# Shaping a minibinder against a PqqD family protein

The starting design is a 63-residue minibinder that lays one strand along a strand of its target, a PqqD family protein, and rests a helix across the neighboring sheet. Every structure and outcome described here is computed rather than measured.

Target sequence: MSDTEPVLGPDTVLVRGDLLDTYSTDDGTVVLVAGAAGHRVVRLSPLGHAVHSAVGPGRTLAELEVELVSLLGQPPTGDLSDLVRSAVHSLVDEGVVVAGQVPKDDNSGDIRS

Starting binder sequence: QHRIFKEGGPPEAIRYLARSMLNKLPPGGANVSVVIESKDPKKAERLAREIFRAIKEFLKSLQ

Modelled complex:
């Protein structure tokens, strides 16, 4: 595990990656990603597209899970939260979403905690 | 999972790669990607845009 790959926990803040272009249809979504490892062309699943859209200006992983479950409902079997976490991991690996550092101090002084 | 596209490949390889990305829909929402390798960042971006455009045109044709 590299020092640039953060652990994805419920309080991990996620933001949109630097996408140079995006094209979506009902049959699929493709994005062009500028990245440190080089440029990538990435095909998103429908859930991957939904995750990227829901990230907005920044959300925690827990907030994303709640919002997507509310918008999409639970699958007939399994748990959408598990699928969302898996999709987030995949999008972070591709640079479509960027994970920030989780603050370690309880007395960080941010306005929310 | 991702594939590597090296600069200087034949033009037909771009079309083949674009079609193969569209035919690979993994279960559970996983993504498929192509990483473009080049010593020249401008060439890497141009090649990436060519692949992106090929996929975009194919998706348009499905409408």
């Amino acid at each position: 595990m590299s020092d640039t790959e953060p652990v994805l926990g419920p309080d991990t803040v996620l933001v949109r990656g630097d996408l140079l272009d995006t094209y979506s249809t009902d049959d699929g979504t493709v994005v062009l990603v500028a990245g440190a490892a080089g440029h990538r062309v990435v095909r998103l699943s429908p859930l991957g597209h939904a995750v990227h859209s829901a990230v907005g200006p920044g959300r925690t992983l827990a907030e994303l899970e709640v919002e997507l479950v509310s918008l999409l409902g639970q699958p007939p079997t399994g748990d959408l939260s598990d699928l969302v976490r898996s999709a987030v991991h995949s999008l972070v690996d591709e640079g479509v979403v960027v994970a920030g550092q989780v603050p370690k101090d309880d007395n960080s002084g941010d306005i929310r905690s | 999972q991702h594939r590597i596209f090296k600069e200087g490949g034949p033009p037909e390889a771009i079309r083949y790669l674009a079609r193969s990305m569209l035919n690979k829909l993994p279960p559970g929402g996983a993504n498929v990607s192509v990483v473009i390798e080049s010593k020249d960042p401008k060439k890497a971006e141009r090649l990436a845009r060519e692949i992106f455009r090929a996929i975009k045109e194919f998706l348009k044709s499905l409408q």

In the binder's second strand, Val32, Val34 and Ile36 form backbone hydrogen bonds with target Arg43, Val41 and His39, respectively. The second helix runs from target His39 toward target Tyr23 and Asp27, with Phe52 in the middle. Target residues are always labeled as such; all others belong to the binder. Each design is made from, and compared with, the baseline, meaning the best design so far.

## Design 1: Glu45→Leu

The binder bearing Glu45→Leu is predicted to hold the target about as well as the baseline. Either side chain rests against target His39 from the second helix, so the negative charge seems dispensable. Glu45 stays.

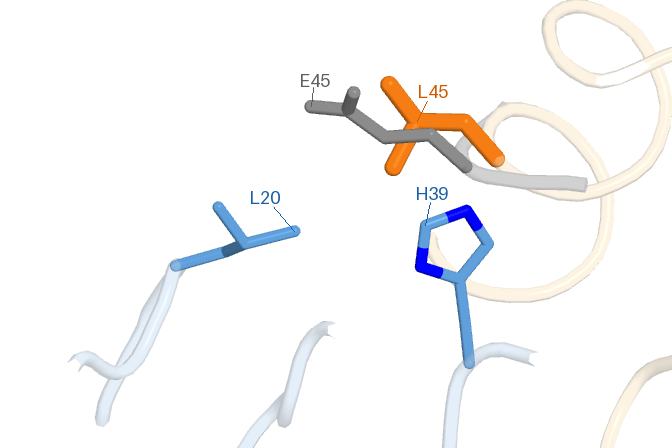
Glu45→Leu near target Leu20 and His39, with the old side chain gray, the new one orange and target residues blue. Throughout, dashed lines are the polar contacts of just the one model drawn; the discussion ignores those that don't recur across predictions.

## Design 2: Gln1→Pro

Gln1→Pro is expected to leave binding neither stronger nor weaker. Neither residue makes lasting contact with the target from this terminal loop, and the mutation is dropped.

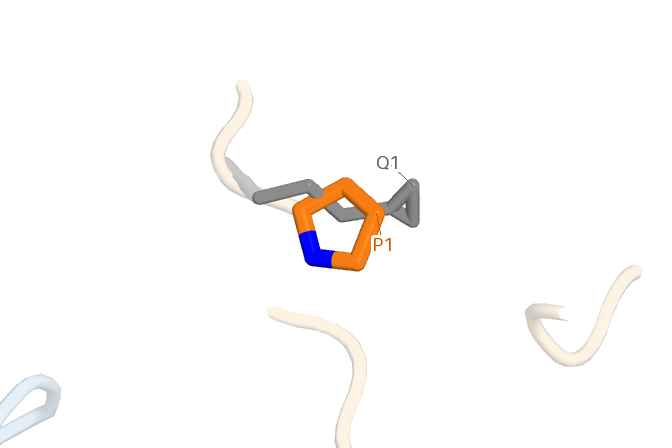
Gln1→Pro, with no target residue near enough to draw.

## Design 3: Met21→Trp, Ser33→Tyr, Ala48→Phe

The set Met21→Trp, Ser33→Tyr and Ala48→Phe falls far below the baseline in predicted binding. Originally, Met21 in the first helix grazes target Val41 through Arg43, Ser33 hydrogen-bonds to target Glu94, and Ala48 meets target His39. Three aromatic replacements may crowd the interface, but the complex cannot be modeled reliably. None is kept.

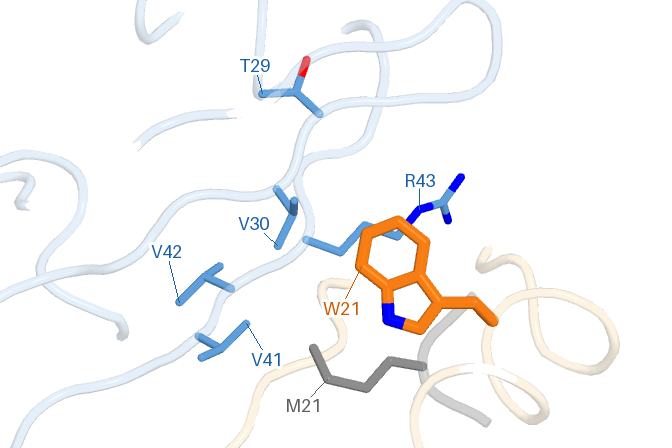
Met21→Trp near target Val41, Val42 and Arg43.

## Design 4: Ala48→Phe

Ala48→Phe alone produces looser predicted binding than the baseline. Again no dependable placement emerges, plausibly because the space beside target His39 suits a methyl group better than a ring. The loss is smaller than in design 3, suggesting that the other mutations there added harm. Ala48 stays.

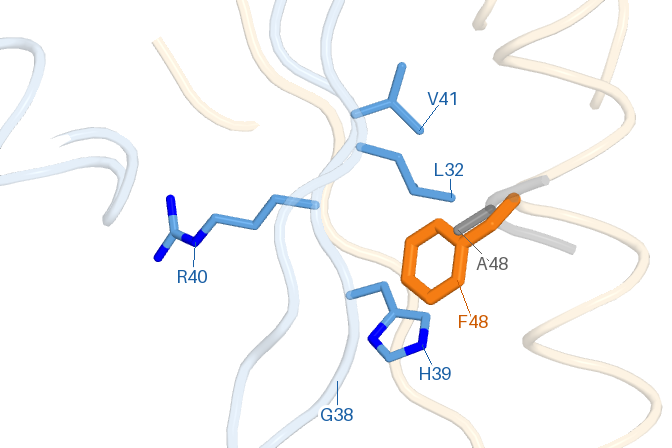
Ala48→Phe near target Leu32, His39 and Val41.

## Design 5: Val34→Ile, Phe52→Trp, Gln63→Lys

With Val34→Ile, Phe52→Trp and Gln63→Lys, the binder is predicted to bind about as tightly. Ile34 preserves the backbone pairing with target Val41. Trp52 covers much the same patch as phenylalanine, trading target Val41 for target Tyr23 and hydrogen-bonding to target Asp21. Lys63 still touches target Thr25 but lacks glutamine's bond to target Asp27. Gains and losses may cancel, and the baseline stands.

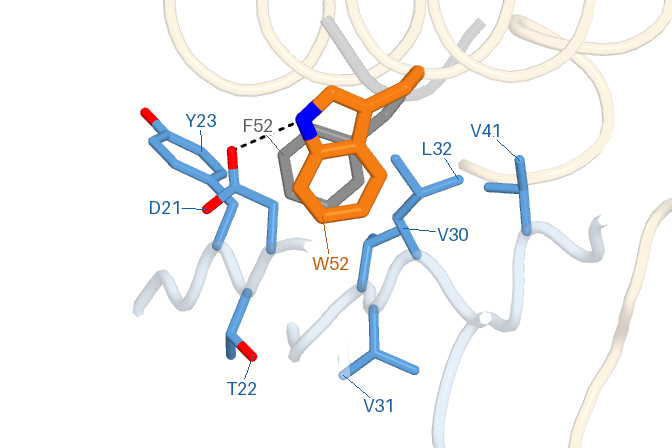
Phe52→Trp near target Asp21, Tyr23, Val30 and Leu32.

## Design 6: Ala44→Arg

The binder bearing Ala44→Arg is predicted to grip the target better than the baseline. From the second helix, alanine scarcely reaches target His39. Arginine packs against and hydrogen-bonds to that residue, and also bonds to the backbone of target Gly35 and Ala36. Its length and hydrogen-bond donors probably suit this target loop. Arg44 is carried forward.

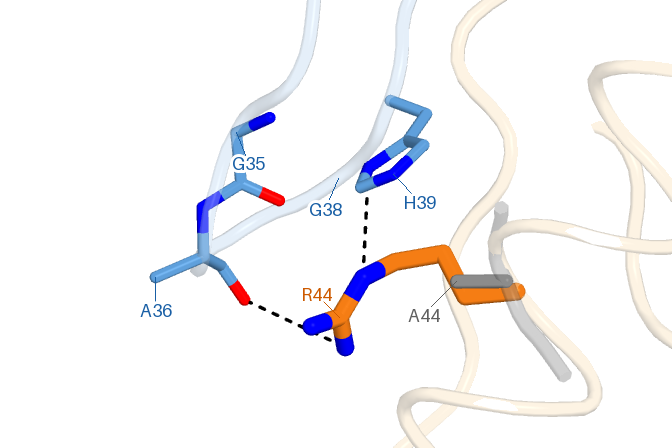
Ala44→Arg near target Gly35, Ala36, Gly38 and His39.

## Design 7: Ser33→Phe, Arg44→Thr, Leu59→Tyr

The expected effect of Ser33→Phe, Arg44→Thr and Leu59→Tyr is weaker binding. Phe33 gives up the bond to target Glu94, Thr44 loses the target loop, and Tyr59, late in the second helix, loses target Asp27 and Gly28. The binder also shifts, so that Asn31 and Phe33 now pair with target Arg43 and Val41. No single cause can be separated out, and all three are dropped.

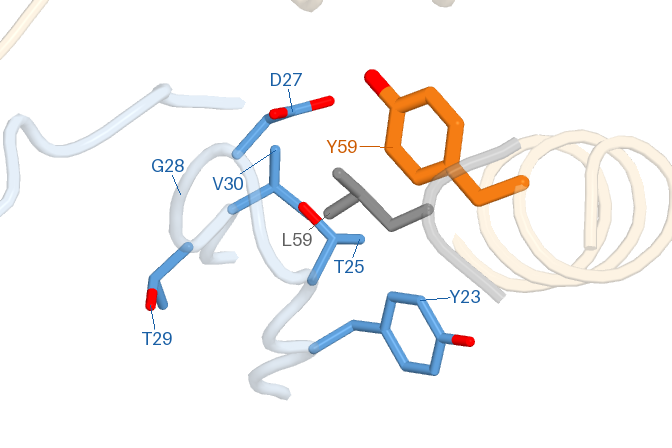
Leu59→Tyr near target Tyr23, Asp27, Gly28 and Val30.

## Design 8: Val34→Met, Lys56→Leu

The pair Val34→Met and Lys56→Leu is predicted to underperform the baseline badly. Val34 normally pairs with target Val41, while Lys56 lies against target Tyr23. Methionine favors strands less than valine does, which might matter, but no reliable complex is available to assign blame. Neither is kept.

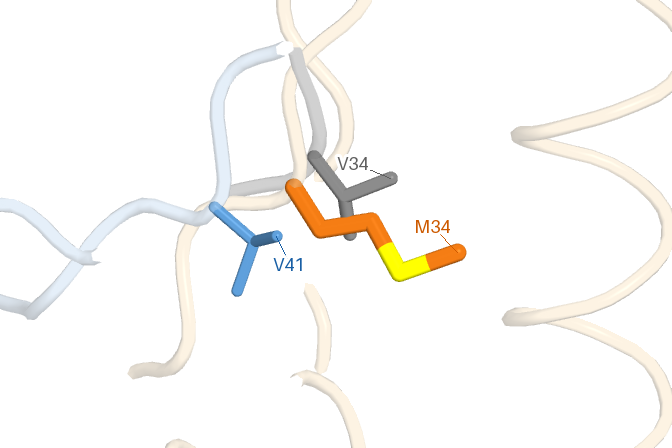
Val34→Met near target Val41.

## Design 9: Met21→Leu

Compared with the baseline, Met21→Leu gives looser computed binding. Leu21 gains a backbone hydrogen bond to target Arg43, while Val35 leaves target Gly38 and Gln63 loses a bond to target Thr25. The local contacts do not explain the decline. Met21 stays.

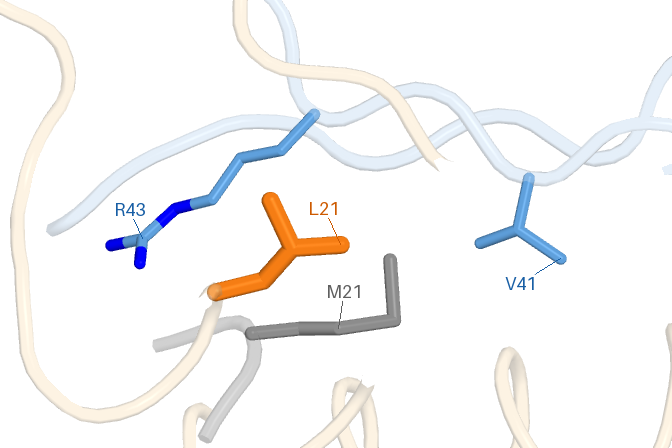
Met21→Leu near target Val41 and Arg43.

## Design 10: Val32→Ile, Val35→Ser, Leu59→Ala

With Val32→Ile, Val35→Ser and Leu59→Ala, the binder is expected to bind less tightly. Ile32 keeps its backbone pairing, but Ser35 loses valine's packing against target Gly38 and Arg40, and Ala59 retains only target Tyr23. Arg44 also loses its bonds to the target loop. Reduced packing by the smaller side chains is a plausible cause. The baseline stands.

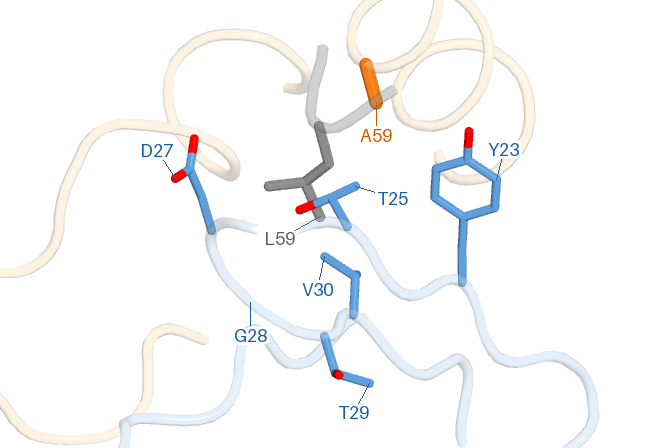
Leu59→Ala near target Tyr23, Asp27, Gly28 and Val30.

## Design 11: Asn31→Thr, Arg44→Ala

The binder bearing Asn31→Thr and Arg44→Ala is predicted to stick about as well as the baseline. Ala44 forfeits arginine's contacts. In the second strand, Thr31 exchanges target Leu44 and Ser45 for target Val42 and a hydrogen bond to target Glu94, while Ala30 picks up target Ser45. These gains may offset the missing arginine. Neither mutation is adopted.

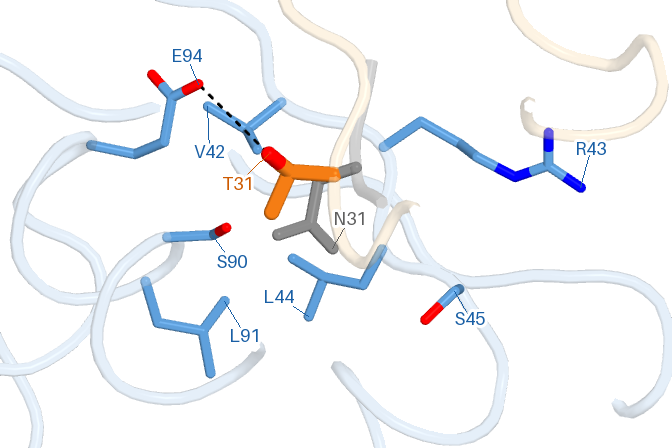
Asn31→Thr near target Val42, Leu44, Ser45 and Glu94.

## Design 12: Met21→Tyr, Gly29→Glu

The predicted effect of Met21→Tyr and Gly29→Glu is stronger binding. Glu29, in a loop, keeps the backbone bond to target Ser45 and adds a side chain that lies against target Leu47. Tyr21 has no persistent target contact, although Leu22 and Val34 now pack against target Val41. Either mutation could be responsible, and both are carried forward.

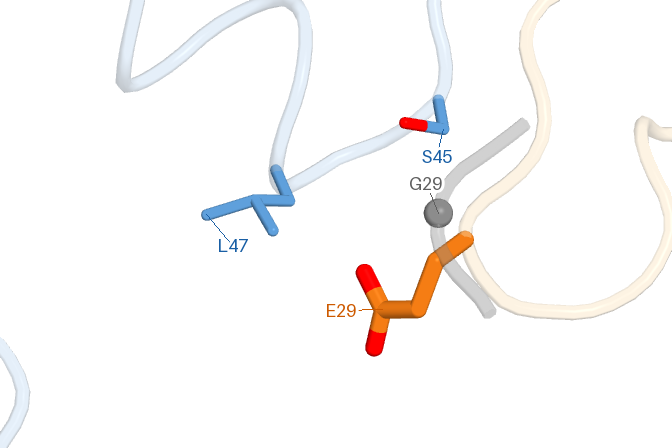
Gly29→Glu near target Ser45 and Leu47.

## Design 13: Asn31→Leu

Asn31→Leu outperforms the baseline in computed binding. Asparagine touches target Leu44 and bonds to the backbone of target Ser45. Leucine nestles between target Val42 and Leu44 on one side and target helix residues Ser90, Leu91 and Glu94 on the other, while Ala30 takes over bonding to target Ser45. Fuller occupation of this partly nonpolar groove probably helps. Leu31 joins the baseline.

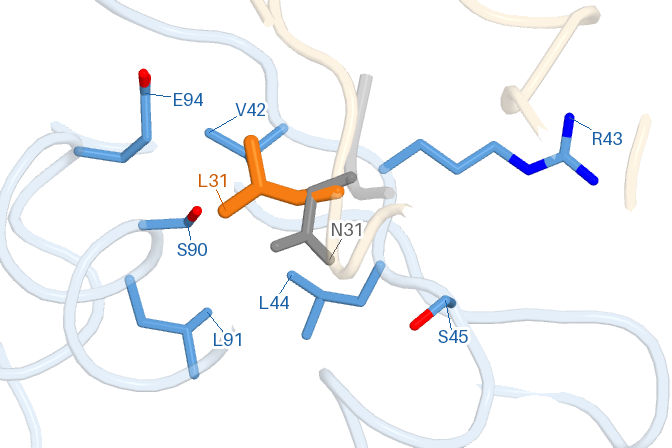
Asn31→Leu near target Val42, Leu44, Ser90, Leu91 and Glu94.

## Design 14: Arg49→Ile

Arg49→Ile produces looser predicted binding than the baseline. Arginine reaches from the second helix to lie against target Leu32, which the shorter isoleucine only brushes. Ile36 also loses its pairing with target His39, so reach at position 49 may help seat the binder. Arg49 stays.

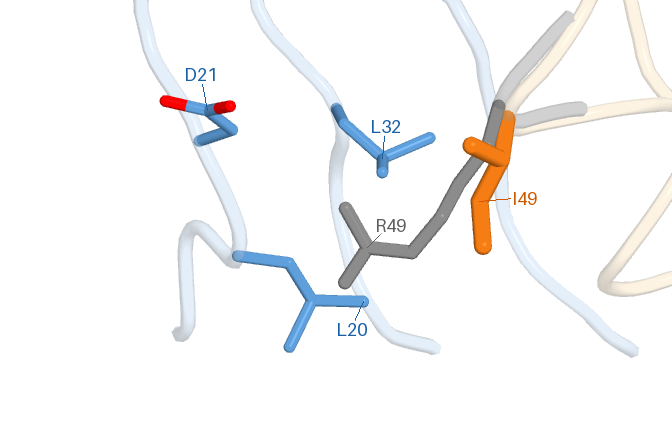
Arg49→Ile near target Leu20, Asp21 and Leu32.

## Design 15: Val34→Glu

With Val34→Glu, the binder is predicted to bind far less tightly. Val34 both pairs with and packs against target Val41, whereas the mutant cannot be placed with confidence. A charge is probably costly in this nonpolar setting at the center of the paired strand. Val34 stays.

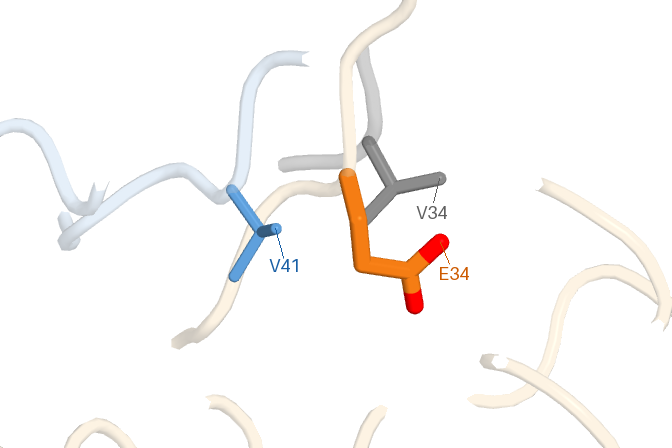
Val34→Glu near target Val41.

## Design 16: Arg49→Val, Phe52→Ile

The binder bearing Arg49→Val and Phe52→Ile is expected to hold the target far worse than the baseline. Val49 hardly reaches target Leu32, Ile52 loses target Thr22, and Ile36 unpairs from target His39, although Lys56 gains a salt bridge to target Asp21. The drop exceeds that in design 14, hinting that the aromatic ring matters without isolating it. Neither is kept.

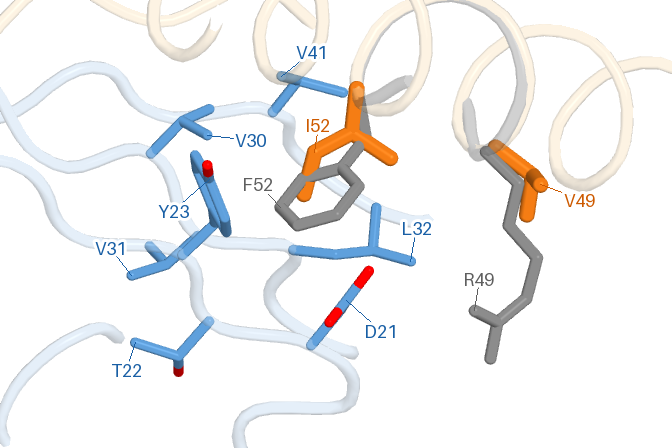
Phe52→Ile and Arg49→Val near target Asp21, Thr22, Val30 and Leu32.

## Design 17: Tyr21→Leu

The computed effect of Tyr21→Leu is weaker binding. Leu21 gains packing against target Val41 and a backbone bond to target Arg43, but Leu22 and Val34 stop packing against target Val41. This exchange does not clearly explain the result. Tyr21 stays.

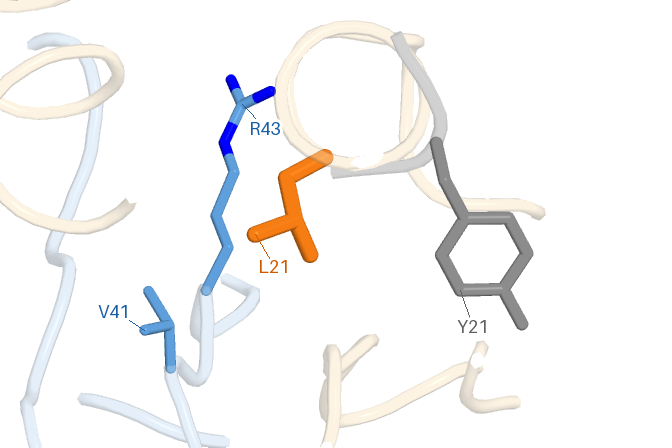
Tyr21→Leu near target Val41 and Arg43.

## Design 18: Tyr21→Leu, Leu31→Asn, Ile55→Thr

The set Tyr21→Leu, Leu31→Asn and Ile55→Thr surpasses the baseline in predicted binding. Leu21 now packs against both target Val41 and Arg43. Asn31 keeps leucine's groove contacts except target Ser90, and Thr55, in the second helix, touches target Val30 as isoleucine does.

Designs 13 and 17 argue against the first two mutations individually, but Ile55→Thr is not tested alone and cannot simply take the credit. The value of each residue may depend on the others. All three are carried forward.

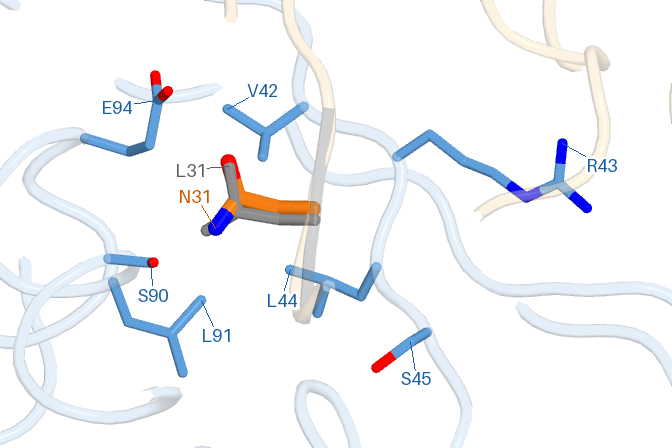
Leu31→Asn near target Val42, Leu44, Leu91 and Glu94.

## Design 19: Leu25→Tyr, Ile51→His, Leu59→Gln

Leu25→Tyr, Ile51→His and Leu59→Gln produce much looser modeled binding than the baseline. Loop residue 25 trades packing against target Ser45 for a backbone bond to target Arg43, and Leu21 loses its contacts. His51 replaces a nonpolar group against target Val41, while Gln59 bonds to target Thr25 but leaves target Tyr23, Asp27 and Gly28. The new polar contacts probably fail to repay the lost hydrophobic packing. None is kept.

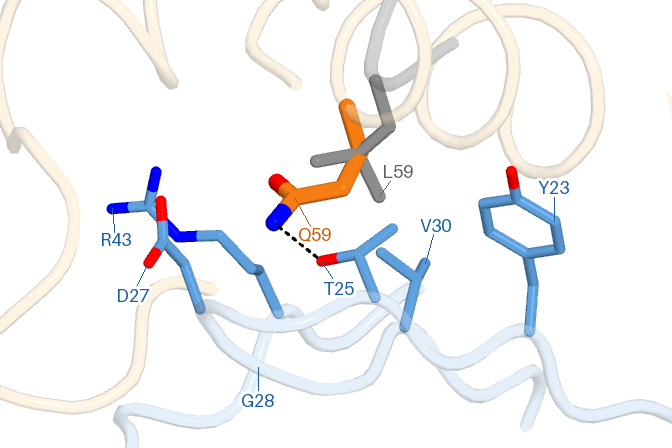
Leu59→Gln near target Tyr23, Thr25, Asp27 and Val30.

## The resulting binder

Design 18 is the best overall, with far stronger predicted binding than the start. It carries Met21→Leu, Gly29→Glu, Ala44→Arg and Ile55→Thr, and its interface is modeled with confidence.

Final binder sequence: QHRIFKEGGPPEAIRYLARSLLNKLPPGEANVSVVIESKDPKKRERLAREIFRATKEFLKSLQ

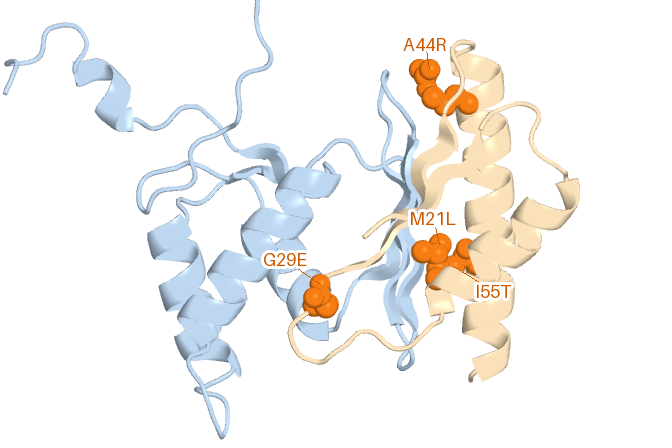
The final complex, with the target pale blue, the binder pale orange and side chains that differ from the start as orange spheres.

## What this target wants from a binder

The predictions favor a strand whose positions 32, 34 and 36 pair with target Arg43, Val41 and His39, with a nonpolar, β-branched residue at 34. Position 31 does well when it fills the groove by target Leu44 and Leu91, using leucine or asparagine according to context. Leu21, Glu29 and Thr55 are favored only as parts of combinations.

Along the second helix, they favor arginine at 44 to bond to the target loop, a small residue at 48, a long side chain at 49 and an aromatic ring at 52. Combined mutations also suggest keeping Ser33 for target Glu94 and aliphatic packing at 35, 51 and 59. The clearest things to avoid, on these predictions, are a negative charge at 34, a bulky ring at 48 and a short, branched side chain at 49.